The target is the preprotein translocase subunit SecB from Bacteroidota.

Target sequence: MEQTQVNIAVKKIKDIEFFINEEFELANPPIANIGFELTTNINLNDKSVEMLLTTTFVDPTNGNVLMKIKTSNVFLFLELANFHKPDRNEFDIPDNVLVTFLSLSISHSRALLAKNALGTKFADLYIPIVNPSEILKQLFSKQ

Starting nanobody, numbered sequentially along the chain: EVQLVESGGGLVQAGGSLRLSCVASGIRSSTILEAWYRQPPGNERDWVATIAVLNPSYADSVKGRFTVSRDNAKNTLYLQMNSLEPEDTATYYCWDANSDIWGQGTLVTVSS

Predicted structure:
């Protein structure tokens, strides 16, 4: 049995937007639902994959947006060229690699959110533990 | 550019049903956060339902009668409205929270 070698590293982690909606209050006890938005940027020359992940908190009782954080999560993927489809300029990156990058991006976002939200009225809201394989399926279903 | 287009509105008798659709086009990103709002004549826009990572949520006035769902293959958000009442008369809008984009709206009129 032969395994495909995958060499990955974290190249950059940065929060690029953080927003709270000052006019809304957090319920006691606090409850929130979350949404994700994912944009993936690939640079073959740098052998890099960037995940821009936006996490949005909504109040499930009234639909109000409470806060957002957008993070840039850049990974080095040395074998990236092996997955390039040059006829369409597309990349067929293995799901296990994408799940790893997404899982790390969610974790980076959880930590950066906790830091940014410290001292605000939303400091007790956290990105919950999620199944990154299930999130990937929801984000990439049918295209 | 992201565009959202609602359809399925119309005139319906009280007690009836309608299904609204919202089709998104021009999307470069993937999202798990969308909502329905409505604006009754002469009133402000009210939240109806949100679909997100956790379970969908609903305004108290529509719980048990309305169901939000998504067909990811068609990139379409749905609102199934059952047991319609005259108070449900409004223009219904879909909203994509991540891009902060609204559709044009579709009018639902519920007659007694």

All structures and outcomes here are computed predictions, untested by experiment.

## Round 1: Leu54

The first substitution is histidine in place of the binder's Leu54, a CDR2 residue that rests against SecB's Asn33 and hydrogen-bonds to it through the backbone. Predicted affinity falls sharply relative to the starting design. No reliable binding arrangement emerges, so the cause is uncertain, but a polar ring may fit poorly here.

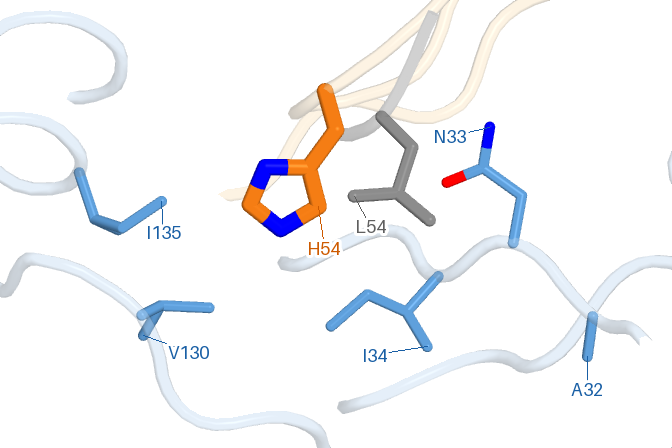
Histidine in place of Leu54, overlaid on the earlier pose near SecB's Asn33 and Ile34, with the old side chain gray, the new one orange and target residues blue. Here and below, any dashes link polar atoms that lie close in one sampled model; some don't hold up in repeat predictions, and the text doesn't count them.

## Round 2: Ile32

Leucine goes in place of Ile32 in CDR1, which pairs backbones with SecB's Phe36 and packs against its helical Ile135, Gln138 and Leu139. The substitution appears highly detrimental to predicted binding. Leucine keeps the same partners, so the contacts do not explain the loss.

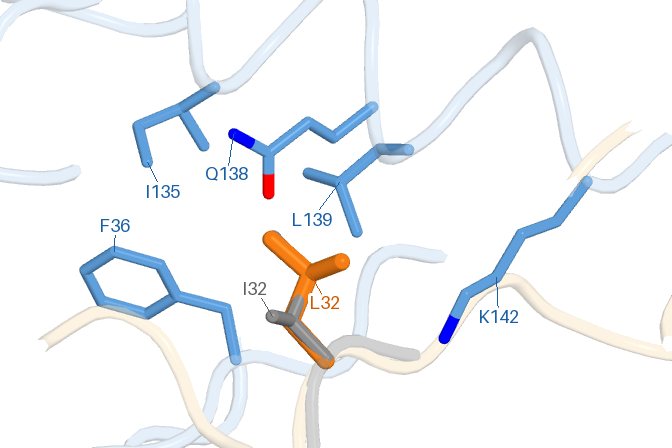
Leucine in place of Ile32, beside SecB's Phe36, Ile135, Gln138 and Leu139.

## Round 3: Ala97

With proline in place of Ala97, a CDR3 residue whose backbone hydrogen-bonds to SecB's Lys68, the binder plausibly binds better in the model and becomes the running best. That bond persists, while the binder's Thr31 and Asp96 now lie close to SecB's Glu37, the latter pairing like charges. Proline may steady the loop by restricting its backbone.

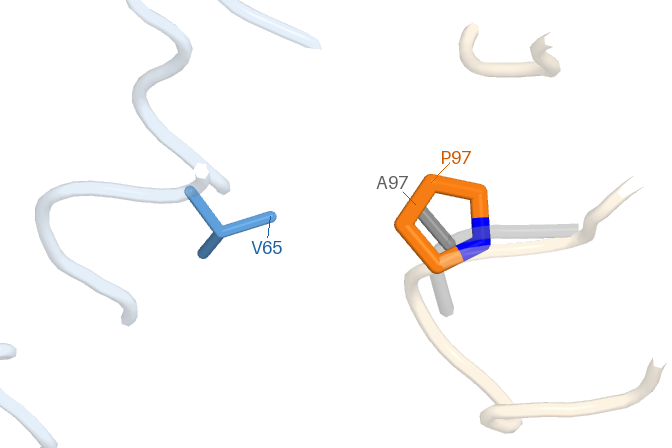
Proline in place of Ala97, with SecB's Val65.

## Round 4: Ala52 and Asn55

CDR2 receives proline in place of Ala52, which packs against SecB's Asn33, and arginine in place of Asn55, whose backbone bonds to that same residue. With both made, recognition is expected to deteriorate greatly. The complex cannot be modelled with confidence. Either proline's rigidity or arginine's bulk could disturb the loop.

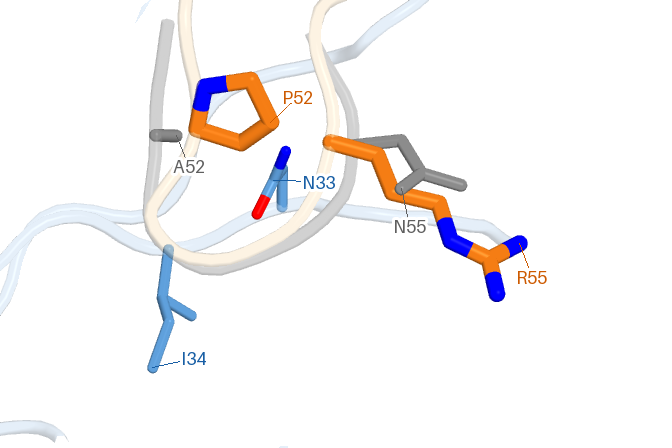
Proline in place of Ala52 and arginine in place of Asn55, overlaid on the earlier pose near SecB's Asn33 and Ile34.

## Round 5: Leu33 and Tyr58

Glutamine goes in place of Leu33, which covers SecB's Gly35, Thr56 and Val58, and serine in place of the binder's Tyr58, which only grazes SecB's Pro60. Predicted affinity drops far below that of the running best, with no dependable placement on the target. A polar amide may suit this largely nonpolar patch poorly, though losing the tyrosine could also matter.

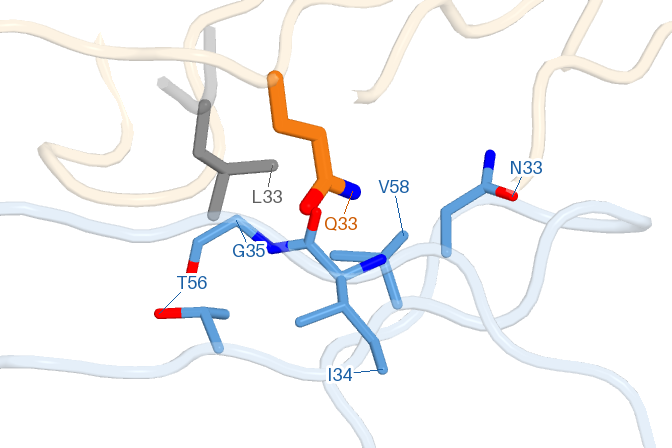
Glutamine in place of Leu33, near SecB's Gly35, Thr56 and Val58.

## Round 6: Ser30 and Ile32

This round combines alanine in place of Ser30 with phenylalanine in place of Ile32. The serine pairs backbones with SecB's Leu38, touches its Leu139, and hydrogen-bonds to its Gln143 and Leu139 backbone. The isoleucine lies against the target's helix. The pair appears severely detrimental to predicted binding, and the model finds no convincing complex. The ring may crowd the helix, but the substitutions are not tested separately.

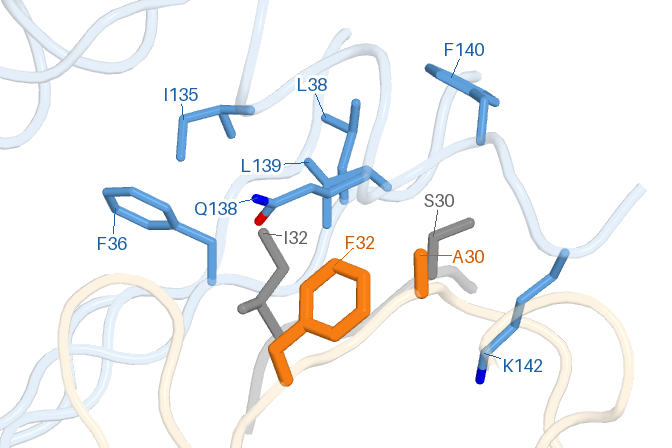
Alanine in place of Ser30 and phenylalanine in place of Ile32, near SecB's Phe36, Leu38, Ile135 and Leu139.

## Round 7: Ser30 and Asn98

Next come arginine in place of Ser30, beside SecB's Leu38 and Leu139, and serine in place of Asn98, which touches SecB's Glu37 and hydrogen-bonds to its Thr56. This binder plausibly engages the modelled target better and becomes the running best.

Arg30 keeps the backbone pairing and packing but loses the hydrogen bonds to SecB's Leu139 and Gln143, which therefore seem dispensable. Ser98 retains asparagine's contacts and adds a backbone bond to SecB's Lys68, perhaps because a smaller residue settles closer. Either substitution could account for the gain.

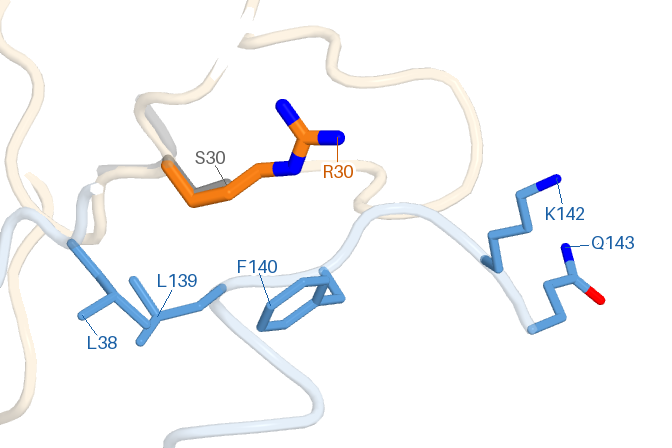
Arginine in place of Ser30, near SecB's Leu38, Leu139 and Gln143.

## Round 8: Ser98

Should lysine go in place of Ser98, which contacts SecB's Glu37, Thr56 and Lys68, recognition is predicted to deteriorate. Lysine forms a salt bridge with Glu37, and elsewhere the binder's Asp96 no longer lies near that acid, while its Arg30 bonds to SecB's Leu139 backbone. However, the hydrogen bonds to Thr56 and Lys68 disappear. They are probably worth more than the new charge pair.

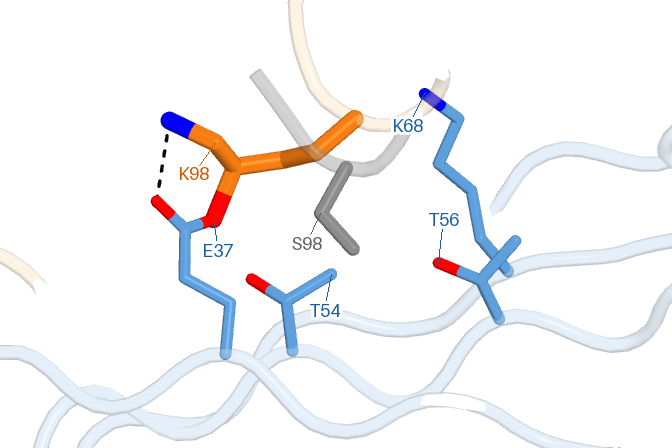
Lysine in place of Ser98, among SecB's Glu37, Thr54, Thr56 and Lys68.

## Round 9: Arg28 and Asp96

Asparagine goes in place of Arg28, which brushes SecB's Thr39, and tyrosine in place of Asp96, which sits near SecB's like-charged Glu37. Predicted affinity increases, and both substitutions enter the running best.

Asn28 lightly touches SecB's Leu38 through Asn41, Tyr96 skims its Glu37, and the binder's Ser98 gains packing against its Thr54. Relief of charge repulsion is a reasonable explanation, although the effect of Asn28 cannot be separated.

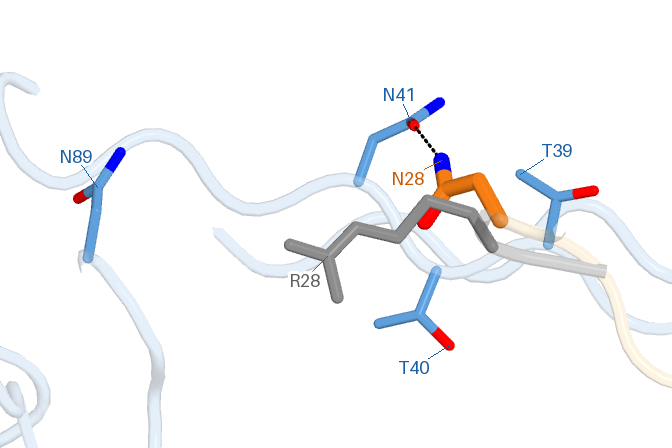
Asparagine in place of Arg28, near SecB's Thr39, Thr40 and Asn41.

## Round 10: Ser29

Tyrosine in place of Ser29, which rests against SecB's Thr39, appears inconsequential for predicted binding and is not retained. The ring reaches both Thr39 and Glu37 on the target, suggesting that there is room here but little reward for filling it.

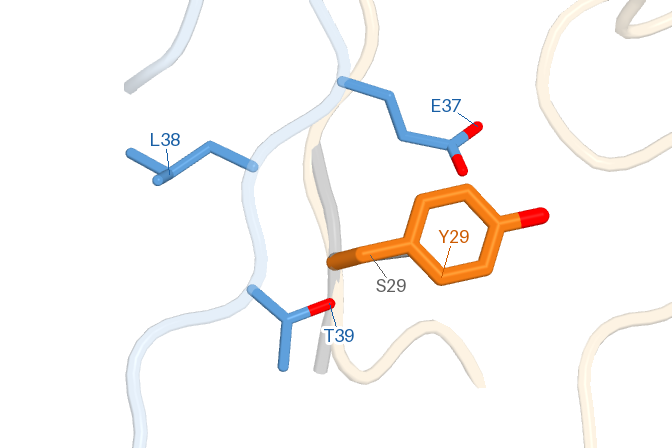
Tyrosine in place of Ser29, beside SecB's Glu37, Leu38 and Thr39.

## Round 11: Ile32 and Ala52

Leucine in place of Ile32, which now packs against SecB's Phe36 as well as the helix, is paired with glycine in place of Ala52, next to SecB's Asn33. The modelled binder plausibly binds about as well as the running best, which stands.

Leu32 keeps its backbone pairing but stops packing against the target's Phe36 and Ile135, and Gly52 only grazes its Ile34. The binder's Leu54 and Thr31 lose contacts while its Arg30, Tyr37 and Thr50 gain others, possibly in compensation.

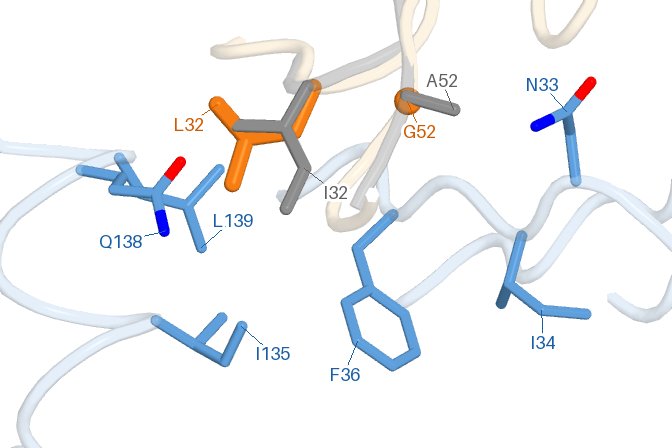
Leucine in place of Ile32 and glycine in place of Ala52, near SecB's Asn33, Ile34, Phe36 and Leu139.

## Round 12: Ile32 and Asn55

Should the same leucine in place of Ile32 be combined with aspartate in place of Asn55, whose backbone bonds to SecB's Asn33, recognition is expected to continue essentially unaltered. Neither is kept.

Leucine again gives up packing against SecB's Phe36 and Ile135, while Asp55 preserves the backbone bond, which needs no particular side chain. Given round 2, the cost of leucine seems to depend on the surrounding sequence.

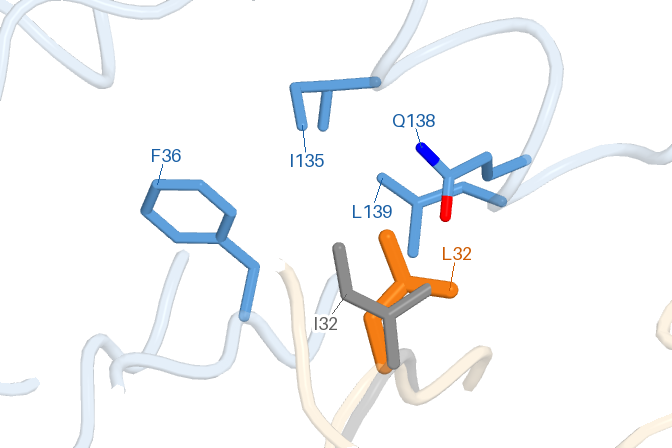
Leucine in place of Ile32, with SecB's Phe36, Ile135, Gln138 and Leu139.

## Round 13: Leu33 and Thr50

Tyrosine goes in place of Leu33, over SecB's Gly35, Thr56 and Val58, and isoleucine in place of Thr50, which lightly contacts SecB's Val58 and Gly63. Predicted affinity decreases steeply, and no trustworthy complex results. Enlarging two residues that face the same patch may overfill it.

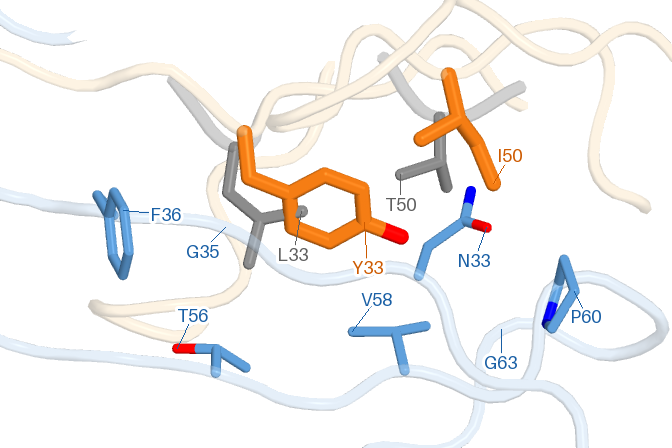
Tyrosine in place of Leu33 and isoleucine in place of Thr50, near SecB's Gly35, Thr56, Val58 and Gly63.

## Round 14: Thr31 and Ser99

Arginine goes in place of Thr31, which bonds to SecB's Phe36 backbone and touches its Glu37, and glutamine in place of Ser99, which hydrogen-bonds to that glutamate. The pair appears neutral for predicted binding, leaving the running best unchanged.

Arg31 loses the Phe36 bond and touches Glu37 without forming a salt bridge, while Gln99 keeps its hydrogen bond and adds packing. The binder's Ser29 also bonds to Glu37, but its Ile32 and Ser98 each lose a packing partner. These changes may cancel.

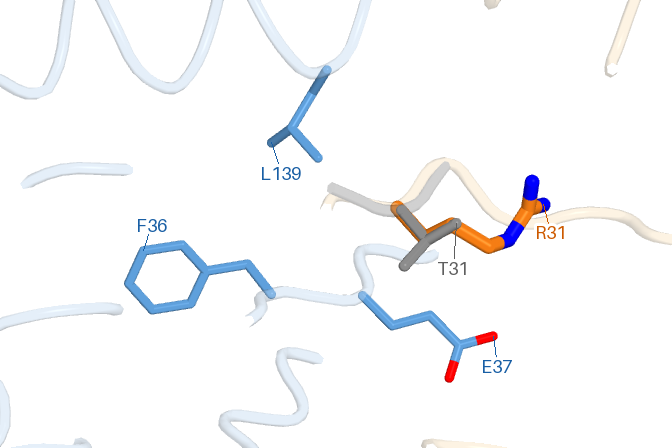
Arginine in place of Thr31, near SecB's Phe36, Glu37 and Leu139.

## Round 15: Leu33 and Leu54

With arginine in place of Leu33, which covers SecB's Gly35, Thr56 and Val58, and phenylalanine in place of Leu54, which adjoins SecB's Asn33, the binder is predicted to bind far worse. Its position on the target becomes uncertain. Burying a charge at position 33 could be costly, as could a ring at 54, where histidine also fared badly.

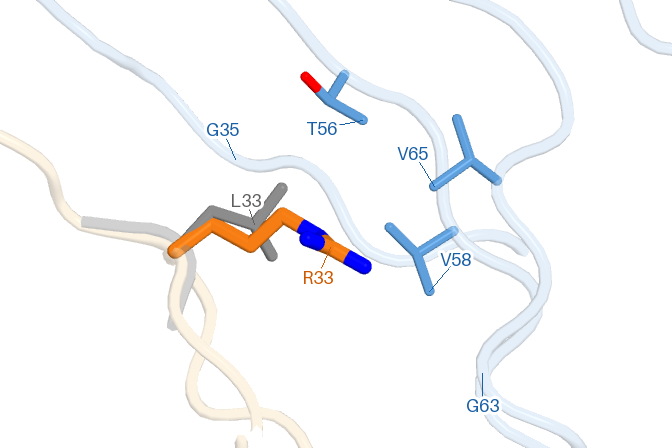
Arginine in place of Leu33, near SecB's Gly35, Thr56 and Val58.

## What the predictions favor

The best design overall comes from round 9 and carries Asn28, Arg30, Tyr96, Pro97 and Ser98. It has a confidently modelled interface and is predicted to bind far better than the start.

Final sequence: EVQLVESGGGLVQAGGSLRLSCVASGINSRTILEAWYRQPPGNERDWVATIAVLNPSYADSVKGRFTVSRDNAKNTLYLQMNSLEPEDTATYYCWYPSSDIWGQGTLVTVSS

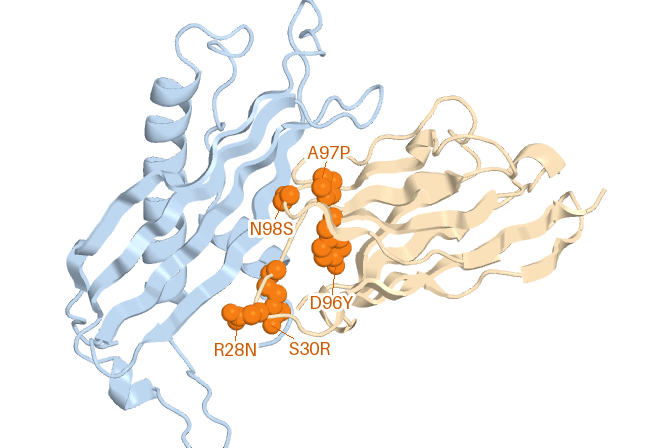
The final complex, with SecB pale blue, the binder pale orange and side chains that differ from the start as orange spheres.

The predictions favor a binder that pairs its backbone with a SecB strand, joining binder Arg30, Ile32 and Val53 to target Leu38, Phe36 and Ile34, respectively. Aliphatic side chains support this pairing, with Ile32 against the target's helix and Leu33 over its Gly35, Thr56 and Val58. Leucine is also preferred at binder position 54. Untested supporting contacts come from the binder's Trp47, against SecB's Thr61 to Gly63, and Trp95, against its Val65.

In CDR3, the predictions favor an uncharged residue at 96 near SecB's Glu37, proline at 97, and a small polar residue at 98 that bonds to SecB's Thr56 and Lys68. Binder positions 29, 31 and 99 seem more permissive.

They disfavor lysine at 98 and histidine at 54, and make leucine at 32 a risk. Polar, charged or aromatic replacements at 33, phenylalanine at 32 or 54, and Pro52 with Arg55 also look best avoided, though that evidence comes only from paired substitutions.